Reshaping a minibinder against a WG repeat-containing protein

The surface covered by this binder was a patch of beta strands and a neighbouring loop on a WG repeat-containing protein from Cytophagales, with hydrophobic side chains lying beside polar and charged ones. All the structures and outcomes described here were predicted by computer, and none was measured.

Target sequence: MKTFSQLLLLGLVLQACFADHRVDVGLPKEYEACCGLQPVDFKHSNGSIYMPNVFTPNGDGINDLFYPFISDEILEVQGFTILSASGDTVIFSRPTVLYDRLNEFAWNGLRRDGTLYRGRFKYGMRVISKDFKLRLLEGEACSVLCEPGTKELKAKKGCFYPSQAGDSGKAGKVDSTLTNKETDCLK

Starting binder, 63 residues: GYRYDLDDYKKKKEYVLVVLLATDPDGNQEFIALKLDPGYTKEQVEGFTDEQFQAHVDEQNAQ

In silico complex, binder last:
Amino acid sequence: MKTFSQLLLLGLVLQACFADHRVDVGLPKEYEACCGLQPVDFKHSNGSIYMPNVFTPNGDGINDLFYPFISDEILEVQGFTILSASGDTVIFSRPTVLYDRLNEFAWNGLRRDGTLYRGRFKYGMRVISKDFKLRLLEGEACSVLCEPGTKELKAKKGCFYPSQAGDSGKAGKVDSTLTNKETDCLK
Amino acid sequence: GYRYDLDDYKKKKEYVLVVLLATDPDGNQEFIALKLDPGYTKEQVEGFTDEQFQAHVDEQNAQ
Repeated sequence: MKTFSQLLLLGLVLQACFADHRVDVGLPKEYEACCGLQPVDFKHSNGSIYMPNVFTPNGDGINDLFYPFISDEILEVQGFTILSASGDTVIFSRPTVLYDRLNEFAWNGLRRDGTLYRGRFKYGMRVISKDFKLRLLEGEACSVLCEPGTKELKAKKGCFYPSQAGDSGKAGKVDSTLTNKETDCLK
Repeated sequence: GYRYDLDDYKKKKEYVLVVLLATDPDGNQEFIALKLDPGYTKEQVEGFTDEQFQAHVDEQNAQ
């Protein structure tokens, strides 16, 4: 007769323990609009440019850098610039993007004071195709920090990450079938 | 006619890349890219008249 009472008590205790350890933290307000930001795919001449709408600058080698992913038809990117959400403050600027030196030319999510930028930002650049046509590109994206409540962004529709750049980053297009590779950062 | 201001000059191995700010008679502006022969120096391009820029732009657009 002890076995039945012990199993019922143990079951109730386990249920209470799981309920007590549940974390009910919602998505921070700053991130609510991130996974709807468009466009992420830009066409120019016979080429394409992919701009992620989310990245996670935490230094783990996954989605840490924000930069344009260009197809072969694109000759170069000029004036790659990150602005605050209001557009009033230049956060990061490079006269070009050198794809063999992304540690210097891609944005790592830092402000000039060395702190991480959190939330929405604006970007702009000039894109020149190999047929010498020029287009100004502008858009918005989000810098998502590793913080509680961000777990839903792993699977939220409309979130497009740097790791989802098709053809190993050379399609200039998002491939939504690719994993965003996010693990412990988004929690 | 258009007025052209040199915005950028980059010498490459096989060509010179120039970016111009083009201003139409109404004051509307646009940036355009121009491919020049690799022998053009920055000083030569800075000395181009609007008519000389226009001729290069027209030649490129005809291709």

At the start, the binder's Asp7 formed a salt bridge with target Arg126, while Lys10 and Lys12 paired with target Glu76. The binder's Tyr15, Leu17, Val19, Phe31, Ala33 and Lys35 together covered the target's Ile128, Phe132 and Leu134. A script chose the replacements, all in the binder, and applied each set to the best design so far.

Variant 1. With L17Y, V19E and F31Q installed, the binder was predicted to be inferior to the starting design. In the second and third strands, Leu17 had rested against target Ile128 and Phe132, and Val19 and Phe31 against target Leu134. The variant could not be placed reliably on the target. Bringing polar groups onto a hydrophobic patch was a plausible cause, though no single replacement could be blamed.

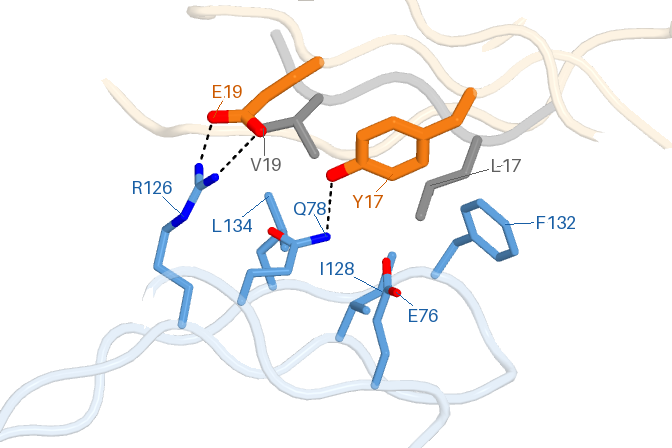
L17Y and V19E near target Ile128, Phe132 and Leu134, with old side chains in gray, new ones in orange and target residues in blue. These views use one predicted model apiece and draw its polar contacts as dashes; some don't hold up in repeat predictions, and the text doesn't count them.

Variant 2. Judged against the starting design, the K10M and Y15E variant had a far looser predicted hold. Methionine removed the charge that Lys10, in the first strand, had offered target Glu76, and glutamate replaced the loop ring that had leaned on target Phe132. No dependable arrangement of the complex emerged, and either loss might have been responsible.

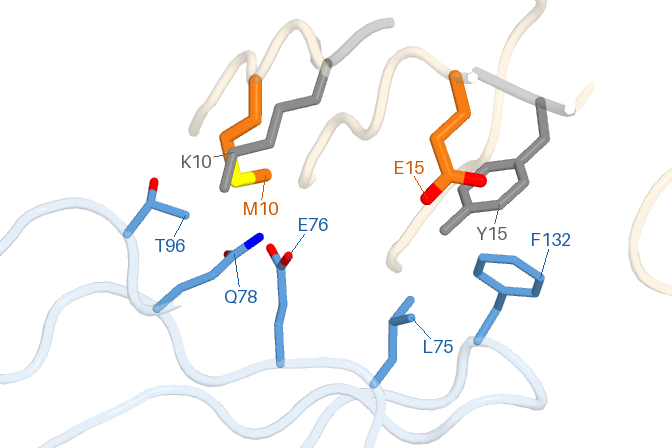
K10M and Y15E, with target Leu75, Glu76 and Phe132.

Variant 3. Carrying D8V and Q54T, this variant was predicted to bind more strongly than the starting design. Position 8, in the first strand, only grazed target Gln78 and Arg126 before and after, and position 54, in the second helix, had no lasting target contact. Valine generally suits strands better than aspartate, but the contacts did not explain the gain. Both replacements were kept.

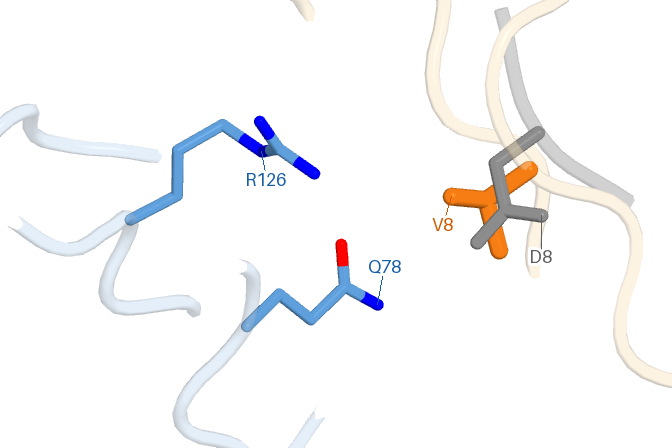
D8V beside target Gln78 and Arg126.

Variant 4. Adding V8L and A33L produced what was expected to be a far inferior binder to variant 3. Val8 had been peripheral, whereas Ala33 sat against target Ile128 and Leu134, and the new complex could not be modelled with any certainty. Leucine may have been too large for the space alanine occupied, although its effect was not separated from that of V8L.

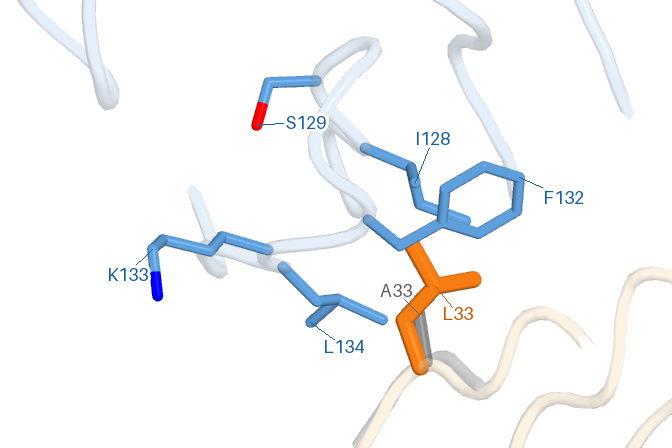
A33L, laid onto the earlier design's pose, with target Ile128, Phe132 and Leu134.

Variant 5. Relative to variant 3, V19T gave a firmer predicted hold. Val19 had touched target Leu134; threonine, similar in size and branching but bearing a hydroxyl, formed a hydrogen bond to target Gln78 instead. The binder's Val8 also settled against Gln78, and its Lys10 and Leu17 against target Glu76. This lone replacement suggested that a small polar group suited the position, and it was carried forward.

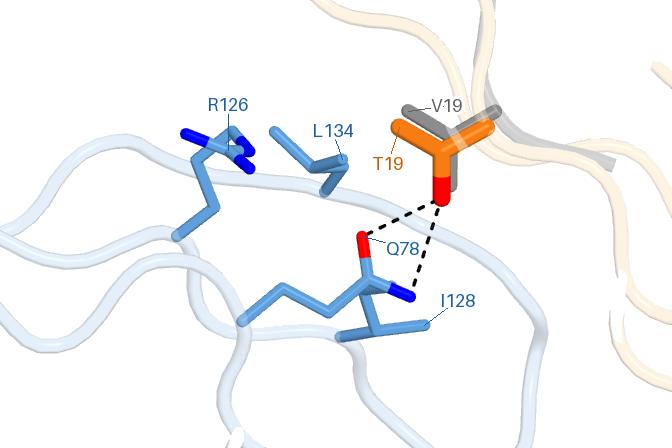
V19T among target Gln78, Arg126, Ile128 and Leu134.

Variant 6. When K12R and L17S were assessed together, modelled binding was much weaker than for variant 5. Arg12 preserved the loop's salt bridge to target Glu76. Ser17 still reached target Phe132 but lacked leucine's contact with Glu76, and the binder's Lys10 also lost its close fit against that glutamate. The shrunken side chain at 17 seemed the likelier cause.

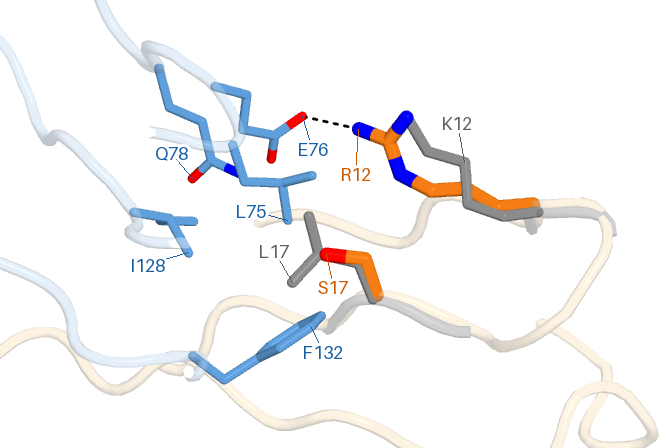
L17S and K12R, with target Glu76, Ile128 and Phe132.

Variant 7. With F31Y and Q44D in place, the binder was predicted to be roughly equivalent to variant 5. Tyr31 lay against target Arg126 and Leu134 just as phenylalanine had, so the ring appeared to serve with or without a hydroxyl. Position 44, in the first helix, had no persistent target contact in either form. Neither replacement was kept.

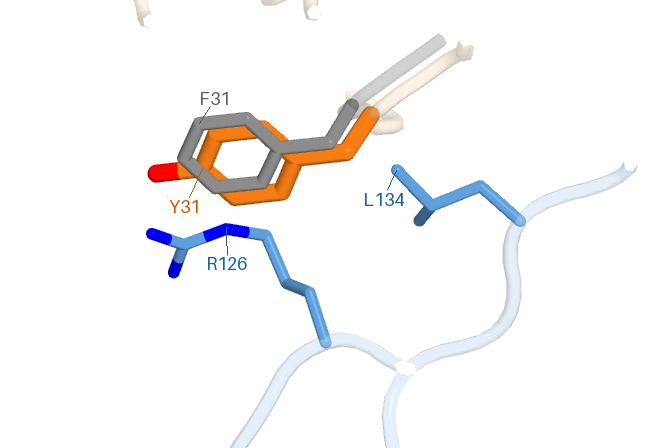
F31Y next to target Arg126 and Leu134.

Variant 8. Compared with the best design so far, the L17H variant's computed hold was far looser. Leu17 had spanned target Glu76 and Phe132, and with histidine there the binder's position became uncertain. Because this replacement came alone, it showed that position 17 was sensitive in its own right. A flat, polar ring presumably could not stand in for leucine's branched hydrocarbon.

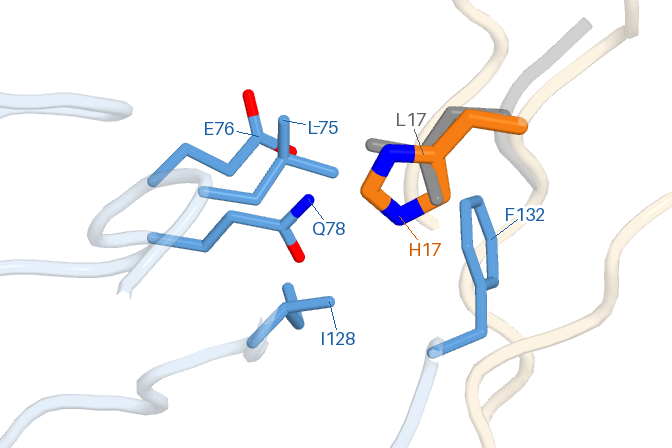
L17H with target Glu76, Ile128 and Phe132.

Variant 9. The combination of K10I, L17K and Q60M was predicted to bind much less strongly than variant 5. Lys10 had supplied a salt bridge to target Glu76, Leu17 had met target Glu76 and Phe132, and Gln60, in the second helix, had only brushed Phe132. No trustworthy complex resulted. Moving the positive charge from 10 to 17 apparently did not compensate, though the individual effects remained unresolved.

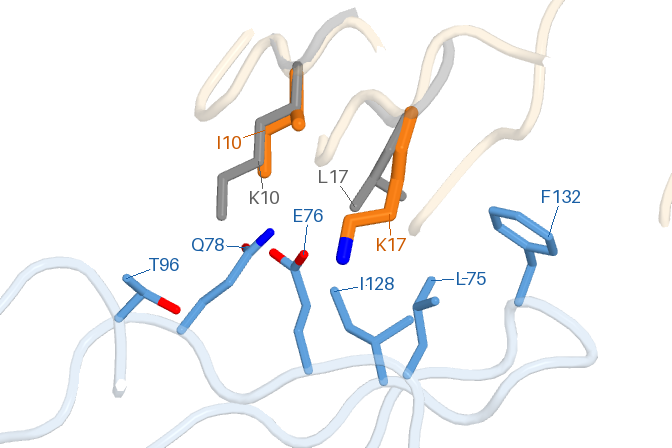
L17K and K10I, laid onto the earlier design's pose, with target Glu76 and Phe132.

Variant 10. With Y15F, F31W and G39S installed, the model gave a binder superior to variant 5. Phe15 retained tyrosine's contact with target Phe132 and added target Leu75, a fitting neighbour for a nonpolar ring. Trp31 offered a broader ring to the same target residues, Arg126 and Leu134, while loop position 39 still made no stable target contact. The credit could not be divided, and all three were carried forward.

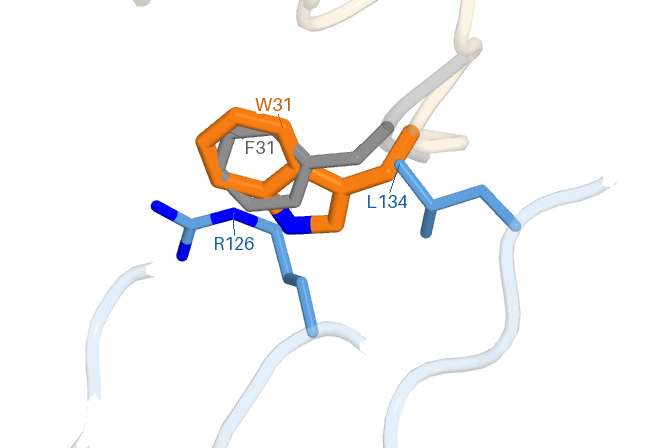
F31W alongside target Arg126 and Leu134.

Variant 11. Set against variant 10, T19L left a far looser predicted hold. Leucine touched target Gln78 and Ile128 but could not make threonine's hydrogen bond to Gln78. The binder's Val8 also lost contact with Gln78, and its Leu17 with target Glu76. The extra bulk probably disturbed the surrounding fit.

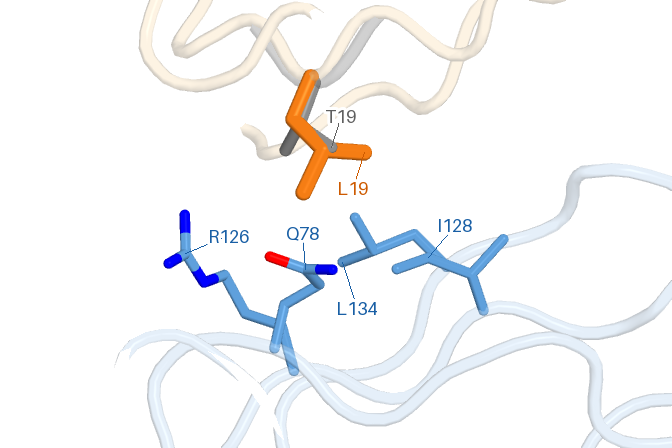
T19L with target Gln78, Arg126, Ile128 and Leu134.

Variant 12. For V8N with K10R, computed binding was stronger than for variant 10. Asn8 stayed against target Gln78 and added a hydrogen bond to Thr96 in the target's loop, which valine's side chain could not offer. Arg10 preserved both the close fit and the salt bridge with target Glu76. The new bond was a plausible explanation, but arginine may also have contributed, and both were kept.

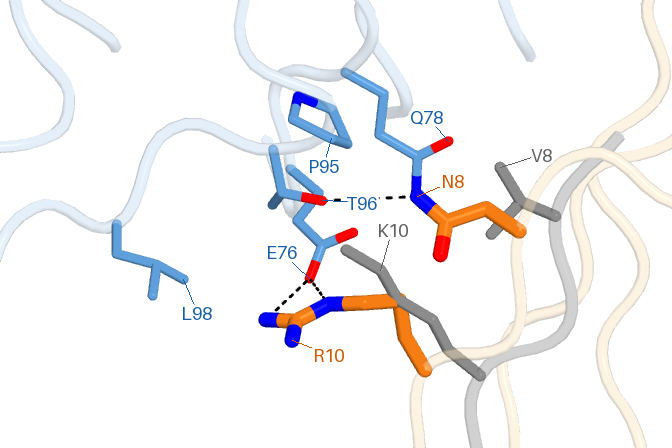
K10R and V8N, with target Glu76, Gln78 and Thr96.

Variant 13. With T19L installed in this newer background, the binder was predicted to be far inferior to variant 12. Leucine now lay against target Arg126 and Leu134, and the hydrogen bond to target Gln78 was again absent. The binder's Asn8 lost its bond to target Thr96, while Trp31 and Ala33 parted from target Leu136 and Leu134, respectively. In both backgrounds, then, leucine's new contacts seemed poor compensation for what it disrupted.

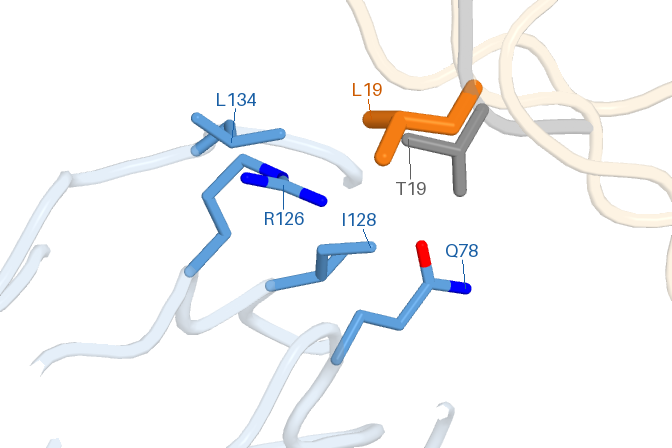
T19L in the newer background, with target Gln78, Arg126 and Leu134.

Variant 14. Next to variant 12, the D7P and I32K variant's modelled hold was far looser. Proline abolished Asp7's salt bridge to target Arg126, while position 32 only skimmed target Leu134 in either form. The binder's Asn8 lost target Gln78 and Thr96, and Leu17 exchanged target Glu76 for Leu75, although Thr19 gained close contact with target Gln78 and Ile128. Proline lacks a backbone NH and may have distorted the first strand, but Lys32 could also have unsettled the fold.

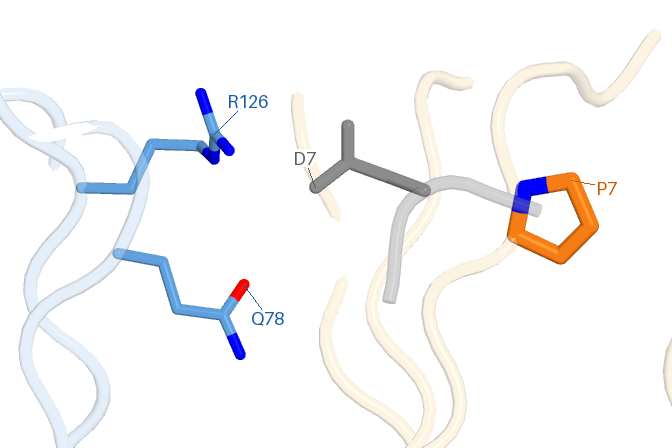
D7P near target Gln78 and Arg126.

Variant 15. Bearing L17N and I32W, this variant was expected to bind much less strongly than the best design so far. Leu17 had fitted among target Glu76, Ile128 and Phe132, whereas Ile32 had hardly reached target Leu134. The variant's placement was unreliable. A polar amide at 17 fitted the earlier pattern of losses there, although the bulky tryptophan could not be excluded as a cause.

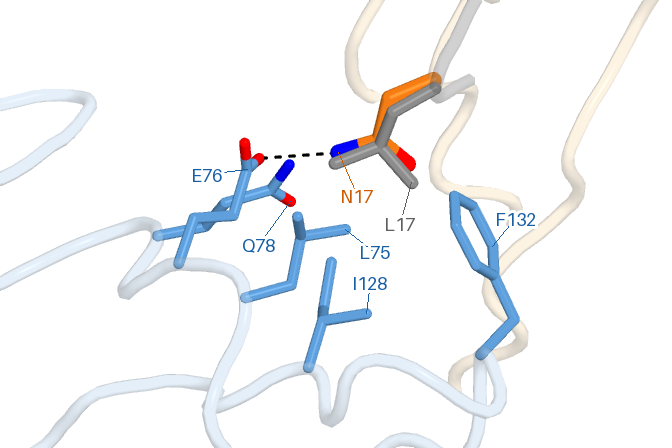
L17N with target Glu76, Ile128 and Phe132.

The overall best was variant 12, which carried D8N, K10R, Y15F, V19T, F31W, G39S and Q54T relative to the start. Its predicted binding was far better than the starting design's, and its interface was modelled with confidence.

Final binder: GYRYDLDNYRKKKEFVLVTLLATDPDGNQEWIALKLDPSYTKEQVEGFTDEQFTAHVDEQNAQ

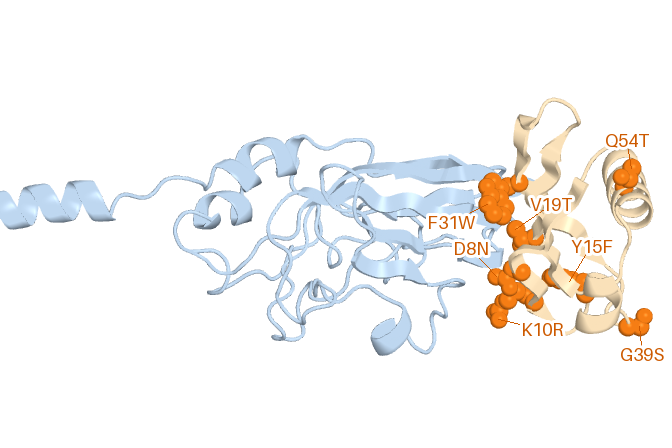
The whole final complex, with the target in pale blue, the binder in pale orange and side chains that differ from the start as orange spheres.

What did this target want from a binder? The predictions favored hydrophobic cover for its Leu75, Ile128, Phe132, Leu134 and Leu136. On the binder, that meant leucine at 17, aromatic rings at 15 and 31, and a small alanine at 33, with Lys35 also lying against Phe132. They favored matched polar partners alongside: Asp7 for target Arg126, positive side chains at 10 and 12 for target Glu76, Thr19 for target Gln78, and Asn8 for target Thr96.

The clearest things to avoid were histidine at 17 and leucine at 19, each tested alone. Other polar residues at 17, bulk at 33, proline at 7, glutamate at 15 and loss of the charge at 10 also accompanied weaker predicted binding, but always alongside other replacements.